Antibody Fv mutants against a Clostridiaceae DUF2922 protein

The target was a DUF2922 domain-containing protein from Clostridiaceae. The starting antibody Fv was modelled against its β-strands and an adjoining loop, a site where charged and polar side chains lay among exposed hydrophobic ones.

Target sequence: MEKYLQMVFKTDQDKKVSLRVGVPRDDLDAAEVKTVMDLIIAKNIIHSNAGDLIAVDSAFLVETSTTDLEVAEL

Starting Fv: VH: QVQLVQSGAEVKKPGASVKVSCKASGYTFTRYFMHWVRQAPGQGLEWMGRIYIGRGLTKYAPRLQDRVTMTRDTSTSTVYMELSSLRSEDTAVYYCAREAYGTGSLAYWGQGTTVTVSS VL: DVVMTQSPLSLPVTLGQPASISCKSSQSLLLDDVIDELNWFQQRPGQSPRRLIYENNRLISGVPDRFSGSGSGTDFTLKISRVEAEDVGVYYCMQDLEFPDTFGQGTRLEIK

The two are predicted to dock like this:
């Protein structure tokens, strides 16, 4: 099972870009995430073809799982 | 509160140009995109383009790119849309609409400006 | 351009009954596995459009919760659980994932 934080930002070219980070903590809250996202925008540290980050859009805590269906044992 | 107030109705002849204004209030003008959308009589909505007010960065729908210009005046908090080489099919209501971050585009709409192109 | 196809184009409904409007896109609207870039707008007679729903299933503040959005990828549905007289108007879906932004052709909701 994988767990990561996906932070979505708006750019000055009207595009949305995601930054994904691994999240070992179960107690991460929205205020902490918003603070980090605001800092990322203020520091302007993400440079891409999609333009400069200008606003927070959304954030998701994403969990994924994989189940082996074991088809080879049939 | 966010308000977008547009200029009044216009009647134009084919081949002329029209410039519609959209005056914004109730928010930090330079932080947002402004979009323009038009609606021909009895028809649906057509997206025309947008401008990022802070840097004046524009992007226009390909069908209109050669005829449309969007500008802004930050001292009056006003966005302008100019459409040149008018045709009868450009008869429509023209709307400005503001982006709202986190809640998607086109969250706040002006009252619309009727532009009639007739010979 | 992404083509947005709505059905039905005309939807007569009895007051108090549910209504559903379908919107299909010519390509997936799913951004980065998490966001469907699909919006729903309402245009009441003689008024400017207003947005009801963004990102497929997020209701705009002040919009009644009898409105909801569902679906994913290319197939989306706007539902009204109980139609009220004030719901008369034209409903549009719009995608804002791929340039240029594109609208569906509209669905006219009327009280029969």
């Amino acid at each position: 099972m994988e767990k990561y934080l996906q932070m979505v930002f708006k750019t000055d070219q009207d595009k949305k870009v995601s930054l994904r980070v691994g999240v070992p903590r179960d107690d991460l809250d929205a205020a902490e995430v918003k603070t980090v996202m605001d800092l990322i925008i203020a520091k302007n540290i993400i440079h891409s073809n999609a333009g400069d980050l200008i606003a927070v859009d959304s954030a998701f805590l994403v969990e994924t799982s994989t189940t082996d269906l074991e088809v080879a044992e049939l | 509160q966010v308000q977008l107030v547009q200029s009044g109705a216009e009647v134009k002849k084919p081949g002329a140009s029209v410039k519609v204004s959209c005056k914004a209030s109730g928010y930090t003008f330079t932080r947002y995109f402004m979009h323009w959308v038009r609606q021909a009589p009895g028809q649906g909505l057509e997206w025309m383009g947008r401008i990022y007010i802070g840097r004046g960065l524009t992007k226009y729908a390909p069908r209109l790119q050669d005829r449309v210009t969007m500008t802004r005046d930050t001292s009056t908090s006003t966005v302008y849309m100019e459409l040149s080489s008018l045709r009868s099919e450009d008869t429509a209501v023209y709307y400005c609409a503001r982006e709202a971050y986190g809640t998607g585009s086109l969250a706040y709409w002006g009252q619309g400006t009727t532009v009639t192109v007739s010979s | 351009d992404v083509v947005m196809t709505q059905s039905p184009l005309s939807l007569p409904v009895t007051l108090g009954q549910p209504a559903s409007i379908s919107c299909k896109s010519s390509q997936s609207l799913l951004l980065d596995d998490v966001i469907d870039e699909l919006n729903w707008f309402q245009q009441r007679p003689g008024q400017s459009p207003r947005r009801l729903i963004y990102e497929n299933n997020r209701l705009i503040s002040g919009v009644p919760d009898r409105f909801s959005g569902s679906g994913s990828g290319t197939d989306f549905t706007l539902k009204i659980s109980r139609v009220e007289a004030e719901d008369v108007g034209v409903y549009y879906c719009m995608q804002d994932l791929e340039f240029p932004d594109t609208f569906g052709q509209g669905t006219r909701l009327e009280i029969k």

All structures were predicted, and changes in binding were computed from them, not measured. Residues are numbered sequentially along each chain, not by an antibody scheme. Binder residues are labelled heavy or light, and all others belong to the target.

Initially, the heavy chain covered target Lys10, Asp12, Asp14 and Ile54, while the light chain met Gln6, Lys16, Ser18, Arg20 and Phe60. Each mutant was made from and compared with the incumbent, the best design so far.

(1) Heavy Tyr52→His ranked worse than the starting design. In CDR-H2, the tyrosine had rested against target Asp12 and Ile54, whereas the histidine mutant could not be placed reliably. A smaller, more polar ring may have been a poorer partner for the isoleucine.

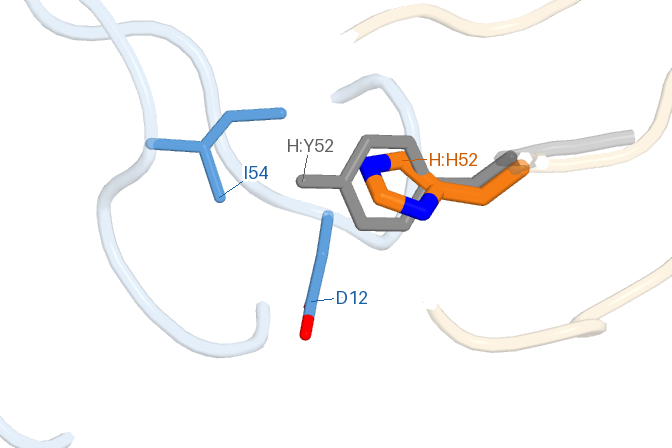
Heavy Tyr52→His laid onto the earlier pose near target Asp12 and Ile54, with the old side chain gray, the new one orange and target residues blue. Here and below, any dashes link polar atoms that lie close in one sampled model; the text follows the consensus of the predictions, so the two can differ.

(2) With heavy Tyr52→Ile, computed binding went down. No dependable pose showed what became of the contacts with target Asp12 and Ile54. Isoleucine is hydrophobic but branched, so the result suggested that a broad, flat ring mattered as well as nonpolar character.

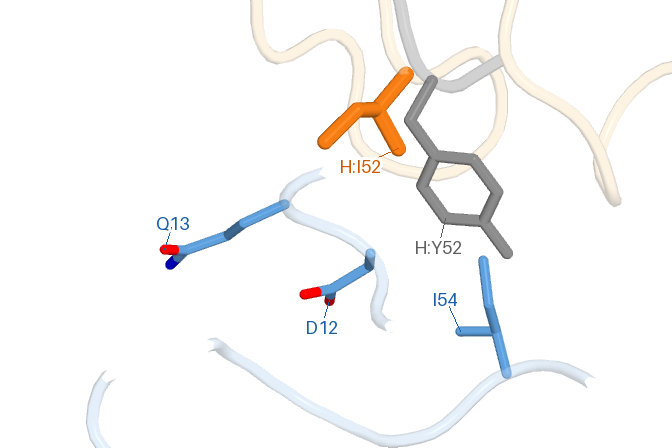
Heavy Tyr52→Ile laid onto the earlier pose, with target Asp12, Gln13 and Ile54.

(3) A mutant combining heavy Tyr52→Phe, heavy Tyr101→Pro and light Arg58→Gln ranked worse. Heavy Tyr52 had lain against target Asp12 and Ile54, and heavy Tyr101 in CDR-H3 against Lys10, Ile54 and Ala55; light Arg58 in CDR-L2 had no consistent partner. Proline removes an aromatic surface and restricts the backbone, a plausible cost, but the new pose was uncertain and no single mutation could be blamed.

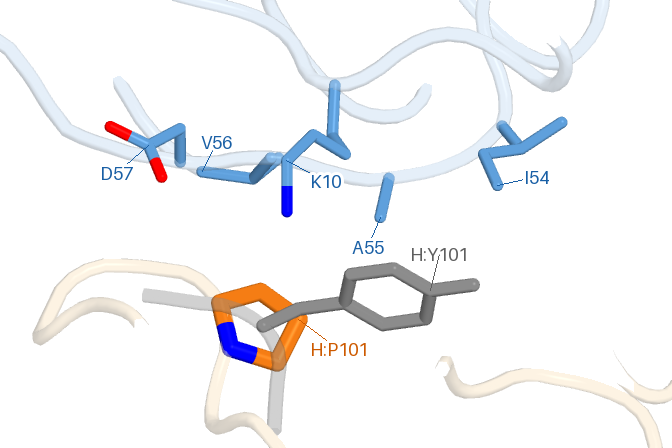
Heavy Tyr101→Pro beside target Lys10, Ile54 and Ala55.

(4) Light Asp32→Asn lowered computed binding. This CDR-L1 aspartate had hydrogen-bonded to target Ser18 and, through its backbone, to Gln6 and Arg20. Asparagine keeps the shape but not the charge, so attraction to Arg20 may have been lost, although the mutant's contacts could not be established.

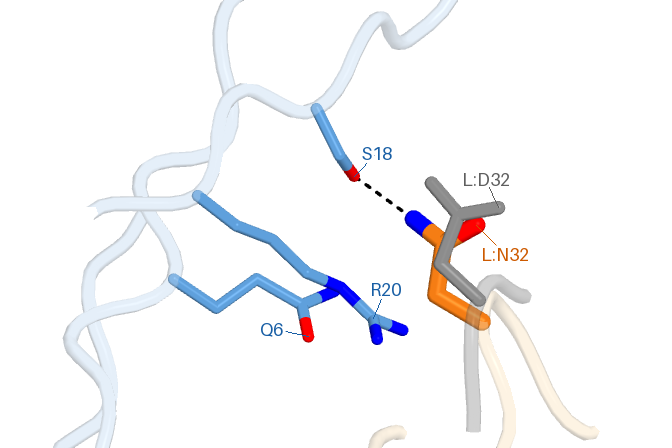
Light Asp32→Asn with target Gln6, Ser18 and Arg20.

(5) The heavy Leu57→Arg mutant ranked worse. The leucine, in CDR-H2, had leaned on target Asp12. Arginine could in principle pair with that acid, but no trustworthy pose emerged. A long cation may have been unwelcome in a loop already carrying heavy Arg50 and heavy Arg55.

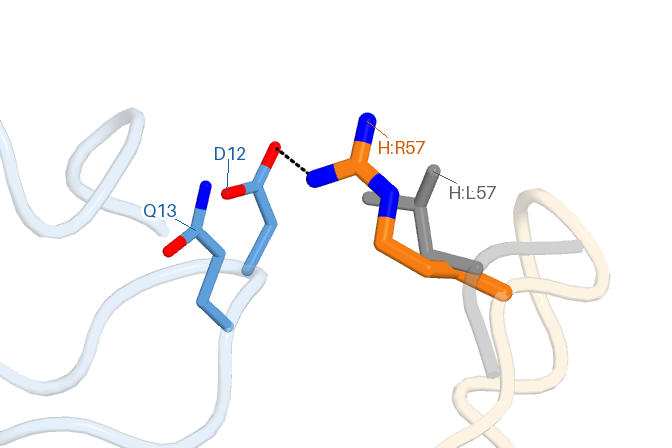
Heavy Leu57→Arg near target Asp12 and Gln13.

(6) With heavy Leu57→Val, heavy Gly102→Asp and light Ile35→Met, computed binding went down sharply. Heavy Leu57 had contacted target Asp12, light Ile35 had contacted Phe60, and heavy Gly102 had only grazed Val56 and Asp57. A new acid near Asp57 might have been repelled, but the mutant had no reliable placement and the mutations were not separated. The starting design remained the incumbent.

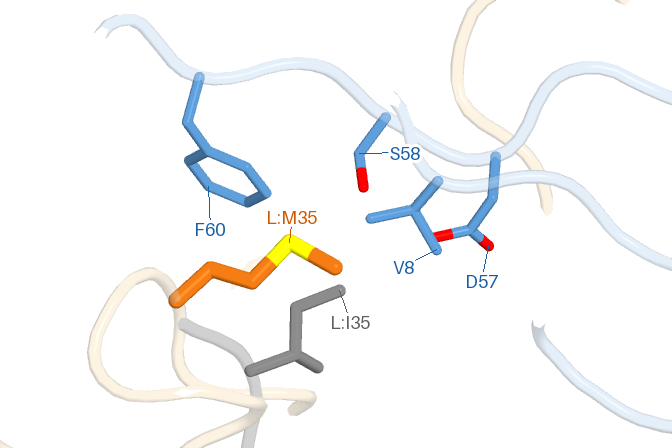
Light Ile35→Met with target Val8, Asp57, Ser58 and Phe60.

(7) Heavy Gly102→Leu ranked better and became the incumbent. Where the CDR-H3 glycine had skimmed target Val56 and Asp57, leucine reached Val33 on a helix, and the Fv shifted. Heavy Arg31 gained contact with Ile41, heavy Lys59 met Asp14, and heavy Tyr52 hydrogen-bonded to the Ile54 backbone. In exchange, heavy Phe33 left Asp12 and Asp14, and heavy Arg50 lost its bond to the Gln13 backbone. The benefit probably reflected both the added hydrophobic contact and the new seating.

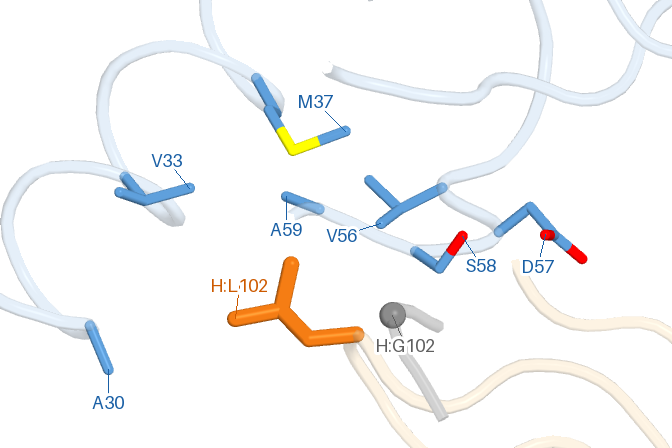
Heavy Gly102→Leu, with the old binder laid onto the new pose, near target Ala30, Val33, Met37, Val56 and Asp57.

(8) Together, heavy Arg55→Lys, light Glu37→Asp and light Arg58→Gln reduced computed binding. Heavy residue 55 traded a salt bridge with target Asp12 for contact with Ile54. The shorter light Asp37 kept the salt bridge to Lys16 but no longer lay against it, and light residue 58 lost the Phe60 contact it had in the incumbent. A backbone hydrogen bond between heavy Gly104 and Asp57 also disappeared. Preserving charge thus did not ensure preserved contacts, though the costliest loss was unclear.

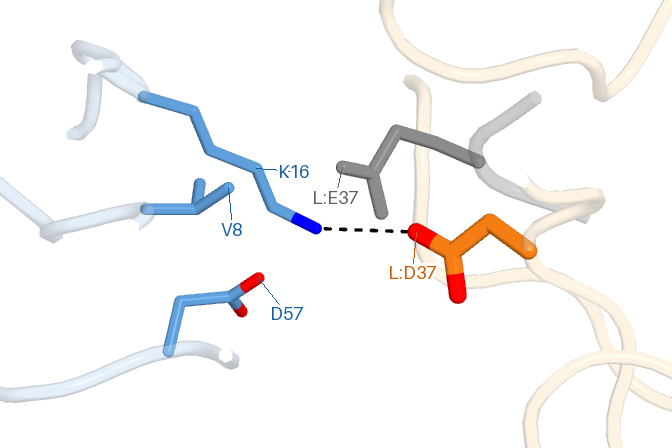
Light Glu37→Asp beside target Val8, Lys16 and Asp57.

(9) Light Ile35→Pro, light Glu55→Lys and light Phe99→Leu left computed binding essentially unchanged, and the incumbent stood. The proline kept contact with target Phe60 but not Gln6. In CDR-L2, the lysine replaced a like-charge approach to Asp57 with a salt bridge and touched Phe60, but lost the Ser58 hydrogen bond and came near the positive Lys16. The CDR-L3 leucine met Asp14 more fully than phenylalanine had. Elsewhere, light Asp33 gained a salt bridge to Arg20, light Asp96 lost one to Lys16, and light Asp32 lost its Ser18 hydrogen bond. Gains and losses may have cancelled.

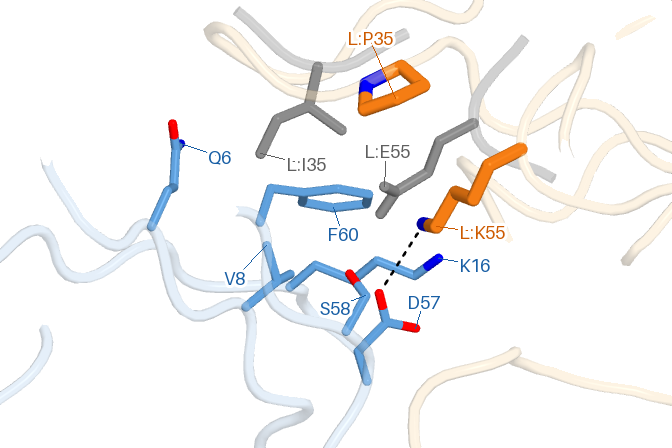
Light Glu55→Lys and light Ile35→Pro with target Gln6, Lys16, Asp57, Ser58 and Phe60.

(10) The combination of heavy Lys59→Val, heavy Glu99→Asp and light Asp96→Phe ranked far worse. In the incumbent, heavy Lys59 touched target Asp14, heavy Glu99 paired with Lys10, and light Asp96 held Lys16 by a salt bridge and a backbone hydrogen bond. The mutant's pose was too uncertain to interpret. Replacing a lysine's acidic partner with a bulky ring was a plausible but unisolated cause.

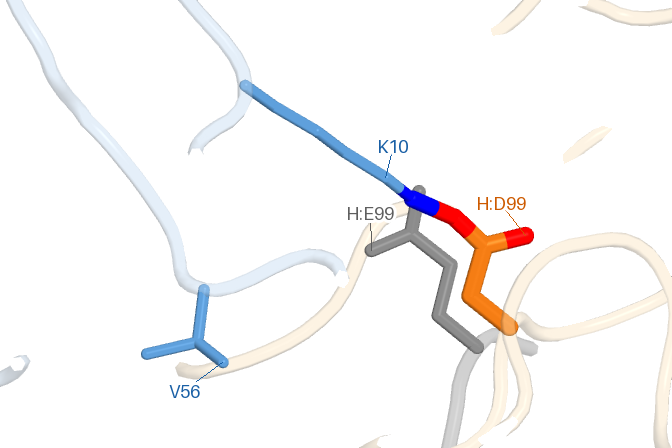
Heavy Glu99→Asp near target Lys10 and Val56.

(11) With heavy Tyr52→Phe, light Glu55→Gln and light Phe99→Leu, computed binding went up, and all three were carried forward. Heavy Phe52 gave up the hydrogen bond to the target Ile54 backbone but covered both Ile54 and Ala55. Light Gln55 retained the Ser58 hydrogen bond while removing a negative charge beside Asp57, and light Leu99 again settled against Asp14. Heavy Leu102 also gained contact with Val56, and light Leu31 with Val8. Relieved repulsion and broader nonpolar contact could explain the result, but credit belonged to the set.

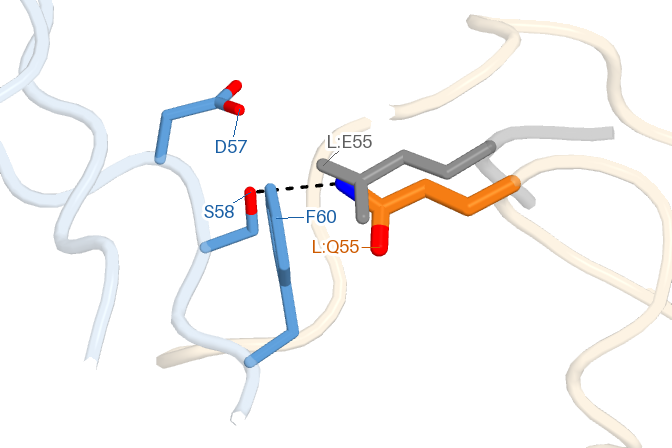
Light Glu55→Gln with target Asp57, Ser58 and Phe60.

(12) On its own, light Ile35→Pro ranked far worse. Both residues touched target Phe60, but light Leu31 lost Val8, light Asp32 lost its hydrogen bond to Gln6, and heavy Gly104 lost its backbone bond to Asp57. A new salt bridge from light Asp33 to Arg20 did not compensate. Proline probably distorted CDR-L1, a cost that the accompanying mutations or different background may have masked in mutant 9.

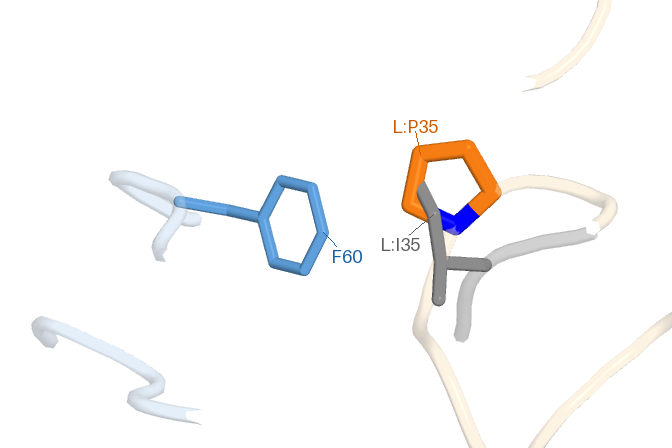
Light Ile35→Pro beside target Phe60.

(13) Heavy Arg31→Lys, heavy Glu99→Asp and light Val34→Asn raised computed binding, giving a new incumbent. Heavy Lys31 in CDR-H1 kept the salt bridge to target Asp38 despite lying near Lys34, and heavy Asp99 kept the one to Lys10. Light residue 34 exchanged nonpolar contacts with Phe60 and Val62 for hydrogen bonds to Gln6 and Arg20, partners well suited to an amide. Nearby, light Leu31 gained contact with Lys16 and light Asp32 with Ser18, while heavy Leu102 moved from Val56 to Ala30. The asparagine made the most visible change but was not tested alone. The shorter acid at heavy 99, also present in mutant 10, was evidently tolerable here.

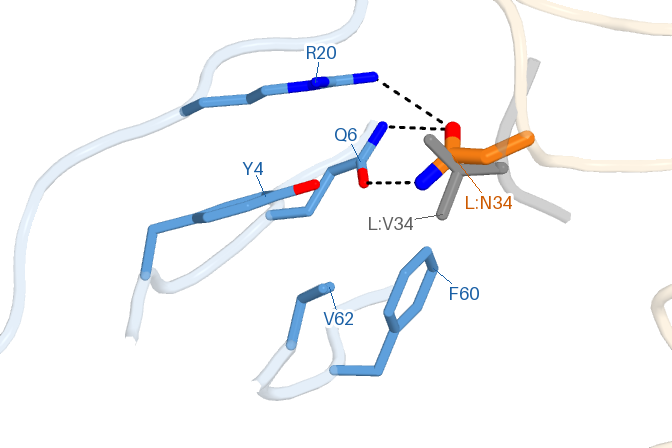
Light Val34→Asn among target Gln6, Arg20, Phe60 and Val62.

(14) When heavy Ser105→Gly, heavy Ala107→Leu and light Ile35→Pro were combined, computed binding fell steeply. Heavy residue 105 lost marginal contacts with target Lys10 and Asp57, and heavy residue 107 had no lasting contact in either form. The proline still met Phe60 and light Asn34 gained a hydrogen bond to Ser18, but light Asp32 lost its bonds to both Gln6 and Ser18. This resembled mutant 12, although the CDR-H3 mutations may have contributed.

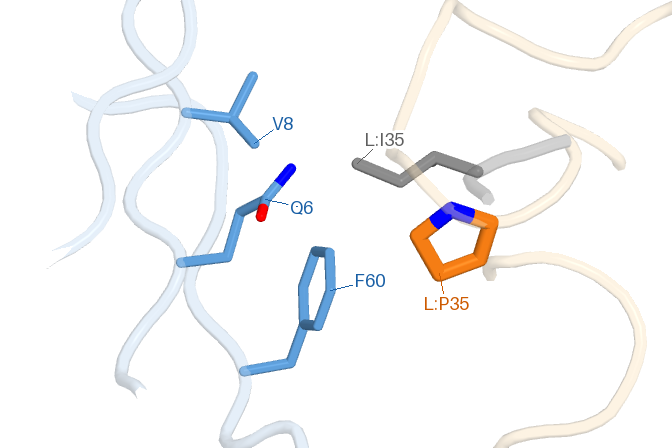
Light Ile35→Pro with target Gln6, Val8 and Phe60.

(15) The mutant carrying heavy Leu106→Ile, light Gln55→Lys and light Asn57→Ser ranked about level with the incumbent and was not kept. Neither heavy 106 nor light 57 engaged the target steadily before or after. Light Lys55 exchanged the Ser58 hydrogen bond for an Asp57 salt bridge and contact with Phe60, while again approaching Lys16. As in mutant 9, attraction to one neighbour may have been offset by repulsion from the other.

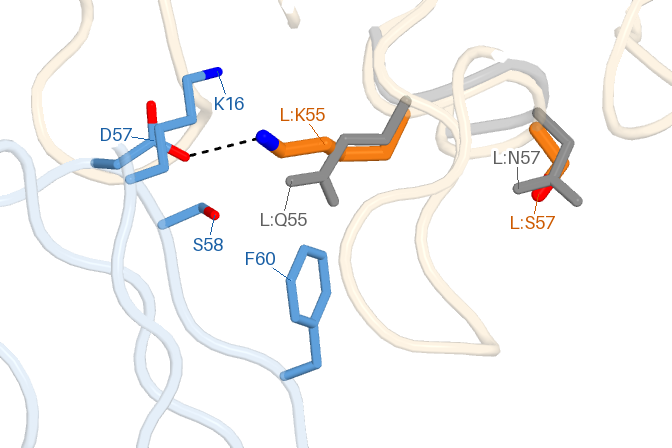
Light Gln55→Lys and light Asn57→Ser near target Lys16, Asp57, Ser58 and Phe60.

The best design overall was mutant 13, which ranked far better than the start and had a moderately confident predicted interface. It carried heavy Arg31→Lys, Tyr52→Phe, Glu99→Asp and Gly102→Leu, together with light Val34→Asn, Glu55→Gln and Phe99→Leu.

Final Fv: VH: QVQLVQSGAEVKKPGASVKVSCKASGYTFTKYFMHWVRQAPGQGLEWMGRIFIGRGLTKYAPRLQDRVTMTRDTSTSTVYMELSSLRSEDTAVYYCARDAYLTGSLAYWGQGTTVTVSS VL: DVVMTQSPLSLPVTLGQPASISCKSSQSLLLDDNIDELNWFQQRPGQSPRRLIYQNNRLISGVPDRFSGSGSGTDFTLKISRVEAEDVGVYYCMQDLELPDTFGQGTRLEIK

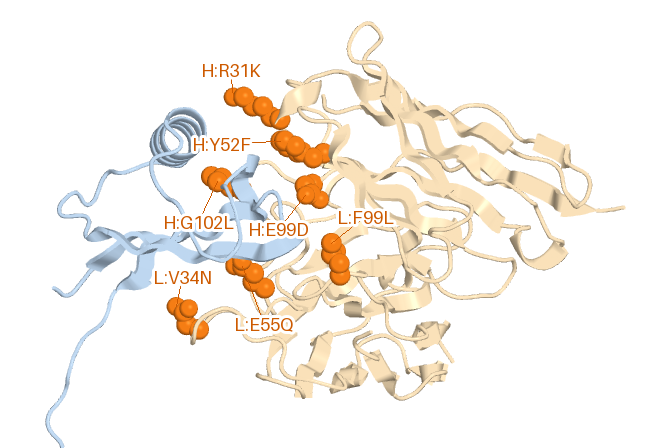
The final complex, with the target pale blue, the binder pale orange and side chains that differ from the start as orange spheres.

The predictions favored a binder that matched this target's scattered charges individually. Acids at heavy 99, light 37 and 96, and light 32 and 33 met Lys10, Lys16 and Arg20, respectively, while bases at heavy 31, 50 and 55 met Asp38, Asp14 and Asp12. Nonpolar contact came from heavy Phe33 and heavy Phe52 around Ile54 and Ala55, light Leu31 on Val8, light Ile35 on Phe60, and heavy Leu102 on the helix, the only gain traced to a single mutation. Neutral amides suited light 34, facing Gln6 and Arg20, and light 55, facing Ser58, although both arrived alongside other mutations.

The predictions argued against histidine or isoleucine at heavy 52, arginine in place of heavy Leu57, and asparagine in place of light Asp32. They also generally disfavored proline at light 35, which kept its own Phe60 contact but was always accompanied by lost hydrogen bonding at light Asp32.